# Fitting a minibinder to a Rubripirellula nucleotidyltransferase

How do you grip a surface where greasy side chains sit among charged ones? Covering a hydrophobic patch is usually favorable, but covering a charge means replacing the water around it with a suitable partner. This site on a nucleotidyltransferase from Rubripirellula obstinata poses both problems, with leucine, isoleucine and methionine lying among arginines and acidic residues.

The target sequence: MPPSVLMRSLQKIWPQIDAAGIPVAIAGGIAMSFWGHPRSTQDINLLSVCADSENLTNLLRKIGLKKLSPAAKDLGLCQLSTWSLSMDEDYMDVEIDTLTGNSIYYHNLVKRFVEANIDGMQTTSRVISREDLILHKLYAERLIDQADVISLTESHGAELDQVYLSKWIEELGLQENWNEIQRRMG

The starting 88-residue minibinder: MRKWIIEAEVEEDEENNVIKVSLMGISPDDPTVSFDYSGIINLDKKNKEQLTPEQALKKAAKKLSEEFKDIPKEELDEAVDEVLKKYR

Here is the predicted structure of the unmutated complex.
Amino acid sequence: MPPSVLMRSLQKIWPQIDAAGIPVAIAGGIAMSFWGHPRSTQDINLLSVCADSENLTNLLRKIGLKKLSPAAKDLGLCQLSTWSLSMDEDYMDVEIDTLTGNSIYYHNLVKRFVEANIDGMQTTSRVISREDLILHKLYAERLIDQADVISLTESHGAELDQVYLSKWIEELGLQENWNEIQRRMG
Amino acid sequence: MRKWIIEAEVEEDEENNVIKVSLMGISPDDPTVSFDYSGIINLDKKNKEQLTPEQALKKAAKKLSEEFKDIPKEELDEAVDEVLKKYR
């Protein structure tokens, strides 16, 4: 089976990010797949602190990505910038989202990145931790994000750092969002 | 039988000359079975034809259905058609 356009895109950009020494991790649907919940996803989400965002921006431009958001969009938890990557002969570009933050929370989460061997990659990657993936999805609140939180909670259970989760659920104002997840789990 | 929850979106971004498409779905029987597909049609490409928002969203839905055979084709087409009513 030939590699998907998503995988070819990740194969193109990730080794260059890693070689540049920029402390970035993969989030979103690829991270969900790494944590045991593969699903159809066609974008790449890259996460970093604001201090590294200019270096990442310069690198993505050098690789040939087109930035679609002249100003970052404030999501509250982080800032979102959207890029497109044109892979030869595909009608669709791949969406690359960068998520950057400068909060105390963001500076803590970058210390928690997990080394990952992602299928199809020749080098070790980094992904967001399970707990921080849950926190981002609780903040996002879409039905699919809530479904992802349920999936991660059910499959990883006792392995989750409950002290860390409880702390940041409170600090980020997510207790009501978390209670809703518990109600859906029955 | 319960239905999938499916959301479809299409957005023209004239400043960047792109069309953004998004398709998300969650299985009614197992919330861990889902899809979250997005794509960008770059209208600066001069290789074939310029796509309308309708054509872009339909092309994304077809590509998604080809990659994942468990996708509820009829329900996906209904969600796409509903969104496209806004462009007519």

Every structure and outcome here comes from computational prediction, with nothing measured at the bench. Each candidate is built on the best design so far, the baseline, and compared with it. Mutations are always in the binder.

## 1. Asn47Lys

Asn47 sits in a loop with no consistent target contact. Say we engineer in Asn47Lys: is the prediction a gain, a loss or no real change in binding?

No real change. The lysine finds no steady partner either, which probably explains the indifference. The binder's Lys48 slips off the target's Tyr91 at no evident cost.

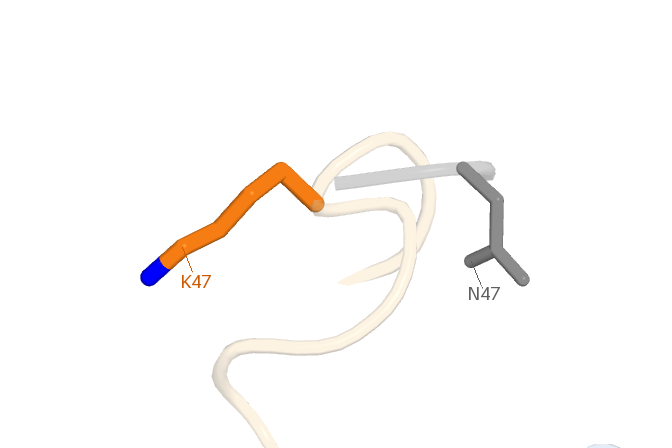
Asn47Lys, with the old binder laid onto the new pose, the old side chain gray and the new one orange; target residues, blue in these close-ups, are too distant to appear. In every panel, a dashed line is a polar contact in that particular model; a bond that most other predictions lack is treated as absent in the text.

## 2. Lys20Ile and Tyr37Leu

Lys20, on the second strand, grazes the target's Leu68, while Tyr37, on the third, rests against its Gln42 and Met92. Is the binder predicted to be worse after Lys20Ile and Tyr37Leu?

No, it comes out about the same. Ile20 settles against Leu68, and Leu37 gives up Met92 to lie along the target's Ser40, Thr41 and Gln42. The effects may be small, or they may cancel.

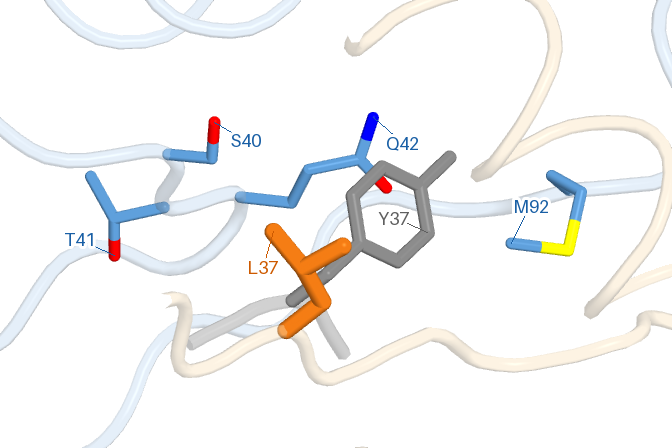
Tyr37Leu beside the target's Ser40, Thr41, Gln42 and Met92.

## 3. Thr32His

The loop residue Thr32 leans on the target's Ser151. We need predicted binding at least as good as the baseline's: does Thr32His clear that bar?

Yes, it matches it. Histidine keeps the contact and adds hydrogen bonds to the target's Ser151 and Glu154. These may do little more than replace bonds to water.

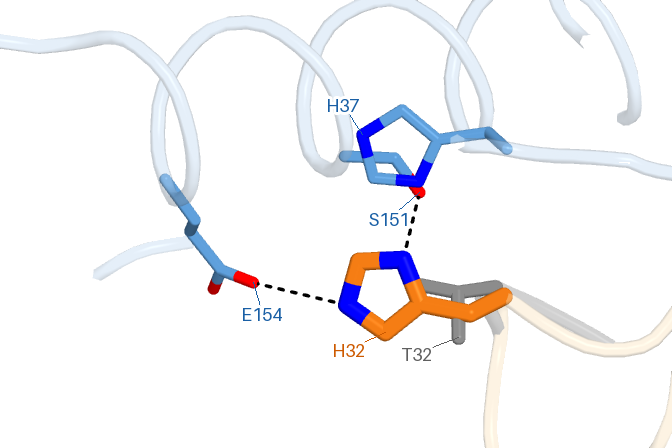
Thr32His with the target's His37, Ser151 and Glu154.

## 4. Lys20Arg

Back to Lys20 and its faint contact with the target's Leu68. Should we expect a gain, a loss or no real change from Lys20Arg?

No real change is predicted. Arginine lies against Leu68, but the binder's Val18 loses that same leucine, and its Ser34 leaves the target's Ile144. Contacts seem to be redistributed without net benefit.

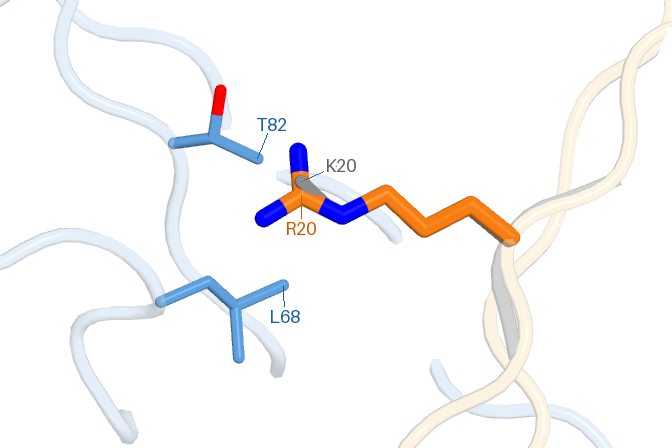
Lys20Arg near the target's Leu68 and Thr82.

## 5. Phe68Lys

The binder's Phe68, in a loop, rests on the target's Ser40. Does Phe68Lys make for a worse binder in the model?

No, binding looks about the same. Lysine only brushes Ser40, and the binder's Ser38 loses its hydrogen bond to the target's Glu95. A ring against a small polar serine probably contributes little to begin with.

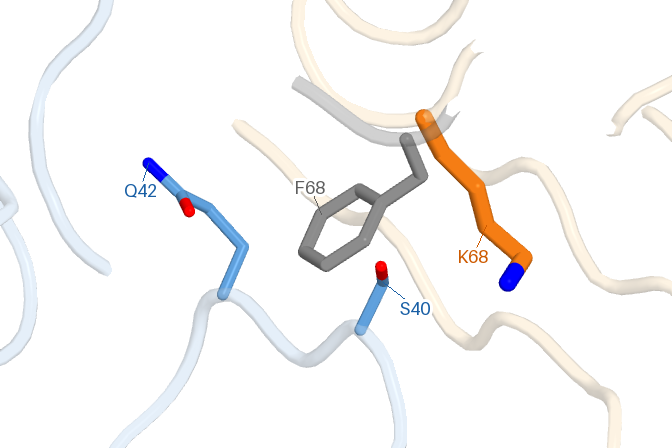
Phe68Lys with the target's Ser40 and Gln42.

## 6. Lys45Tyr

From its loop, Lys45 forms a salt bridge with the target's Asp93 and hydrogen bonds to Ser86 and the Asp90 backbone. Can Lys45Tyr keep up with the baseline?

Yes, the prediction has them level. Tyrosine replaces that whole network with simple packing against Ser86. Perhaps the lysine's bonds only just repay the cost of pulling its charge out of water.

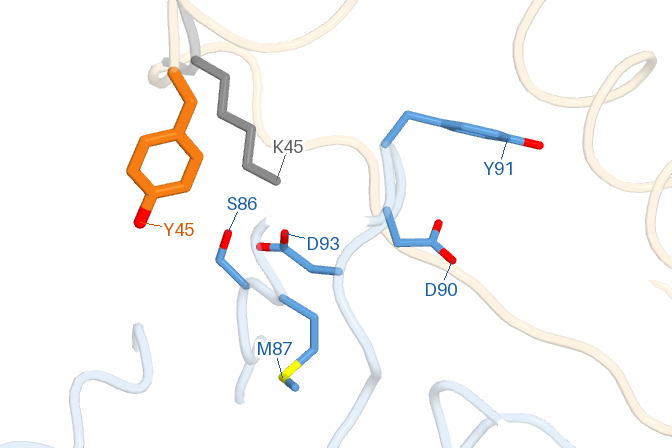
Lys45Tyr among the target's Ser86, Met87, Asp90, Tyr91 and Asp93.

## 7. Phe68Tyr

Suppose Phe68Tyr adds a hydroxyl to the ring that rests on the target's Ser40. Gain, loss or no real change?

No real change in computed binding. Tyrosine sits on Ser40 as phenylalanine does, and its hydroxyl finds no target partner. Together with the lysine result, this suggests a tolerant position.

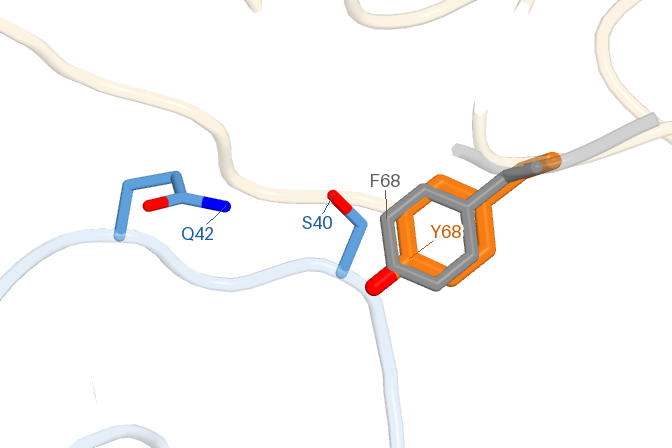
Phe68Tyr next to the target's Ser40 and Gln42.

## 8. Leu51Val

Leu51 is a loop residue with no lasting hold on the target. Is the binder worse after Leu51Val?

No, it is predicted to bind better, and it becomes the baseline. Valine merely skims the target's Tyr91, while the binder's Lys59 gains contact with the target's Met92. So little direct contact hardly explains the gain; the smaller side chain may let its neighbors settle more comfortably.

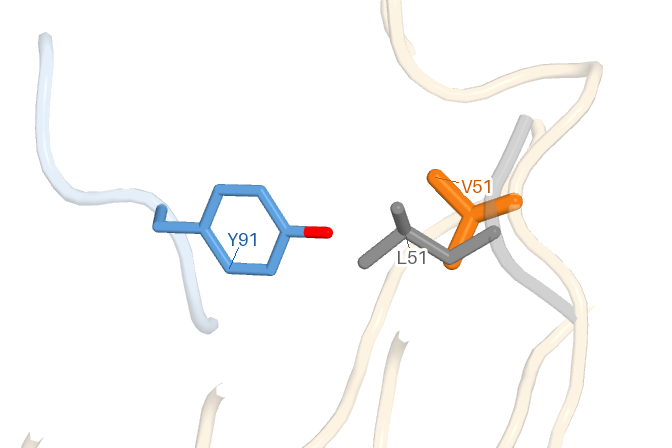
Leu51Val near the target's Tyr91.

## 9. Ala56Met and Phe68Ser

In the new baseline, Ala56 on the binder's helix just reaches the target's Met92, and Phe68 only grazes Ser40. Does a candidate with Ala56Met and Phe68Ser at least hold level?

No, its predicted binding falls short. Met56 presses on Met92 and Ser68 loses touch with the target. The binder's Val21 and Ile41 both lose Met92, so the methionine may be displacing useful contacts, though the serine could share the blame.

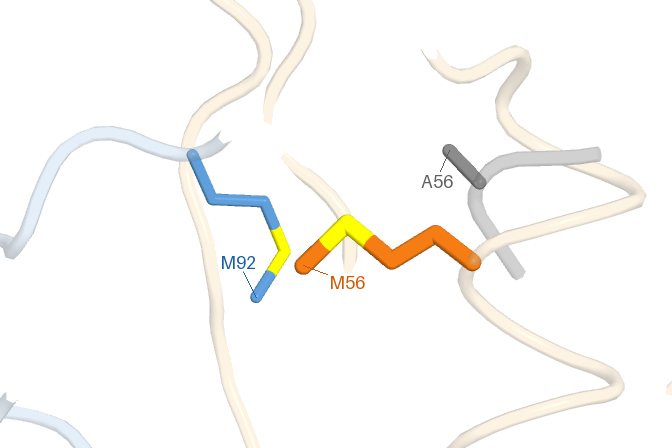
Ala56Met beside the target's Met92, with the old binder laid onto the new pose.

## 10. Ser34Asp and Leu64Asp

Ser34, on the third strand, lies against the target's Ile144, and Leu64, on the helix, lightly touches its Ser40. What do Ser34Asp and Leu64Asp bring: gain, loss or no real change?

A predicted loss. Asp34 forms a salt bridge with the target's Arg39, but it also sits against greasy Ile144 and near the like charge of Asp148. Asp64 hydrogen bonds to Ser40, yet replaces a leucine that may support the binder's fold. Either charge could cost more than its new bond returns.

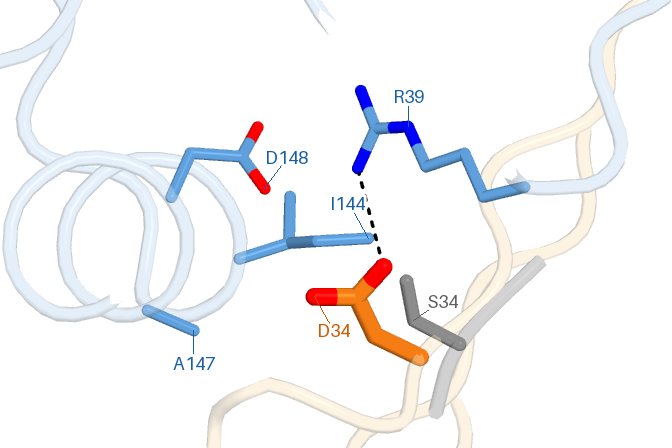
Ser34Asp with the target's Arg39, Ile144, Ala147 and Asp148.

## 11. Ile40Gln and Val51Leu

Ile40, on the third strand, nestles among the target's Leu68, Ser84, Asp93 and Glu95 and pairs its backbone with Asp93. Val51 skims Tyr91. Do Ile40Gln and Val51Leu leave a worse binder?

Yes, far worse by prediction. Gln40 keeps the backbone pairing and hydrogen bonds to Glu95, but no longer packs against Ser84 or Asp93. Leu51 meets Tyr91, while the binder's Lys59 and Ala60 lose Met92. Undoing the earlier valine mutation probably accounts for some of the drop, and a polar amide may fill the isoleucine's niche poorly.

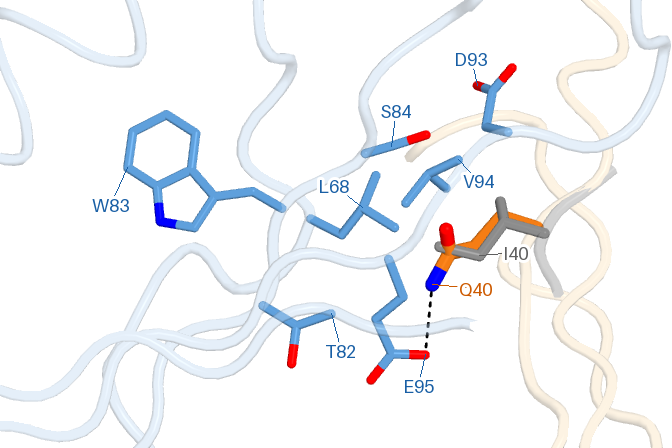
Ile40Gln with nearby target residues, including Leu68, Ser84, Asp93 and Glu95.

## 12. Pro31Val and Glu67Leu

Pro31, in a loop, brushes the target's Ala147, and Glu67, on the helix, brushes its Gln42. Can Pro31Val with Glu67Leu match the baseline?

No, it falls far short in the model. Val31 has no steady contact, Leu67 lies against Gln42, and the binder's Lys59 leaves the target's Met92. These modest shifts don't explain so large a drop. Proline may be holding the loop in shape, or leucine may suit its polar neighbor badly.

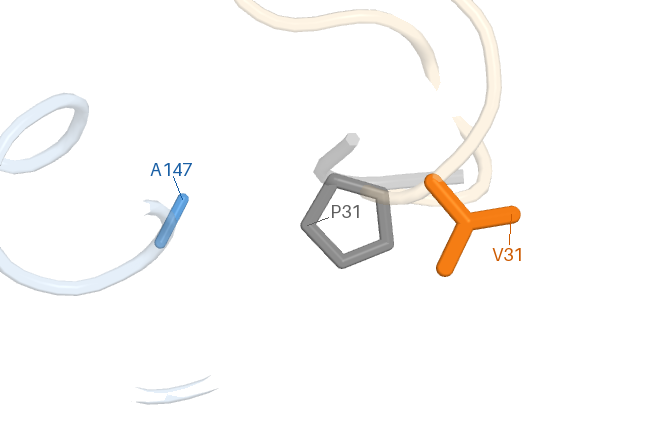
Pro31Val near the target's Ala147.

## 13. Lys45His and Glu67Leu

Here Lys45 bonds to the target's Asp93 and the Asp90 backbone, while Glu67 has its light touch on Gln42. Say we combine Lys45His with Glu67Leu: gain, loss or no real change?

A loss in predicted binding. His45 trades its polar bonds for contact with Tyr91, and Leu67 hardly reaches Gln42. Tyrosine at 45 sheds those bonds harmlessly, so their absence is an unconvincing explanation. Suspicion falls on Glu67Leu, common to this candidate and the previous one, though it is not tested alone.

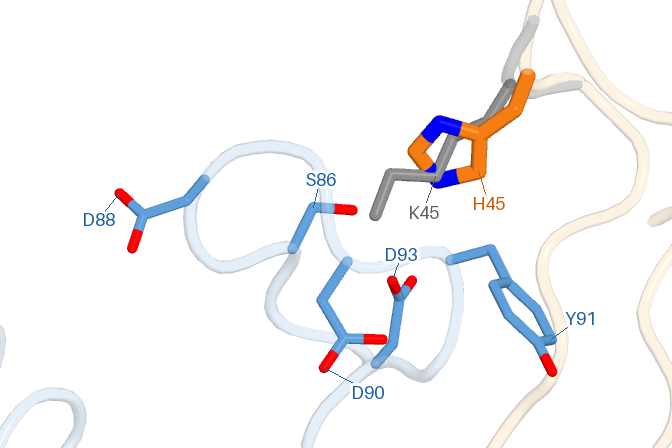
Lys45His among the target's Ser86, Asp88, Asp90, Tyr91 and Asp93.

## 14. Asp13Ala and Ile26Ala

Asp13, on the first strand, grazes the target's Leu68, and Ile26, on the second, covers its Leu143 and Ile144. Is the binder worse after Asp13Ala and Ile26Ala?

Yes, it is expected to bind much worse. Neither alanine keeps a steady contact. Losing the isoleucine is the likelier cause, since a methyl group cannot cover that hydrophobic patch, but the two mutations cannot be separated here.

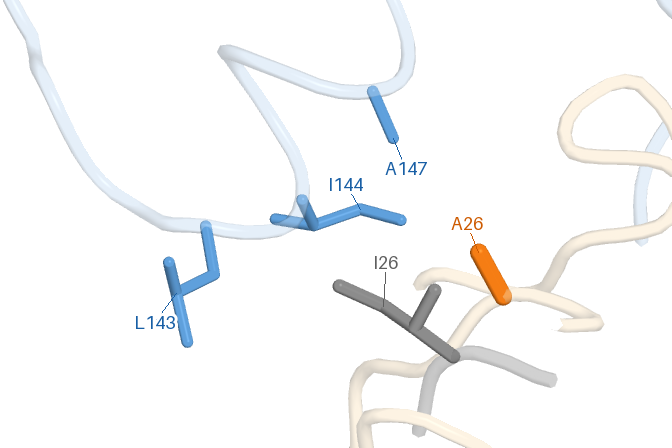
Ile26Ala opposite the target's Leu143, Ile144 and Ala147.

## 15. Lys48Phe and Ala60Leu

Lys48, in a loop, lies against the target's Tyr91, and Ala60, on the helix, against its Met92. Does a candidate with Lys48Phe and Ala60Leu clear the baseline's bar?

Yes, it surpasses it in predicted binding and becomes the baseline. Phe48 packs against Asp90 and Tyr91, and Leu60 against Met92, although the binder's Val21 loses Met92 and its Ile41 loses Tyr91. A ring beside tyrosine and a larger aliphatic group beside methionine plausibly bury more nonpolar surface. Either or both could be responsible.

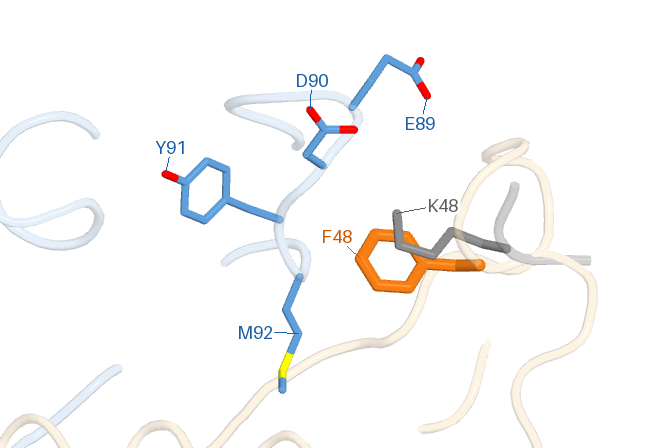
Lys48Phe with the target's Glu89, Asp90, Tyr91 and Met92.

## What this target wants

The best design carries Lys48Phe, Leu51Val and Ala60Leu. It is predicted to bind better than the starting design, with a confidently modelled interface.

Its sequence: MRKWIIEAEVEEDEENNVIKVSLMGISPDDPTVSFDYSGIINLDKKNFEQVTPEQALKKLAKKLSEEFKDIPKEELDEAVDEVLKKYR

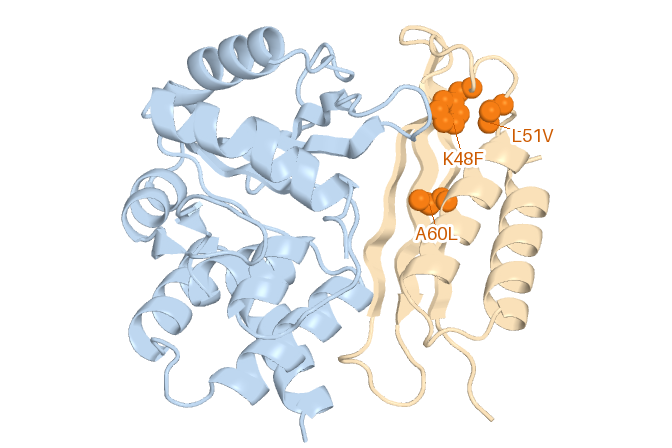
The final complex, with the target pale blue, the binder pale orange and the side chains that differ from the start as orange spheres.

The predictions favor a binder whose third strand pairs with the target's backbone, through Asp36 to the target's Ser40 and through Ile40 to its Asp93. Asp36 also forms salt bridges with the target's Arg39 and Arg142, though no candidate tests that role.

Around this strand, they favor hydrophobic cover: Ile26, helped by Ile5 and Met24, over the target's Leu143 and Ile144; Ile40 beside its Leu68; and Phe48 with Leu60 against its Tyr91 and Met92. Valine is preferred to leucine at binder position 51, the only gain traced to a single mutation. Positions 20, 32, 45, 47 and 68 each accept a substitution with little predicted effect, so an extra contact is no promise of improvement.

The warnings all come from paired mutations and are less certain. The predictions argue against shrinking Ile26, making position 40 polar, putting aspartates at 34 and 64, combining methionine at 56 with serine at 68, and replacing Pro31 with valine or Glu67 with leucine.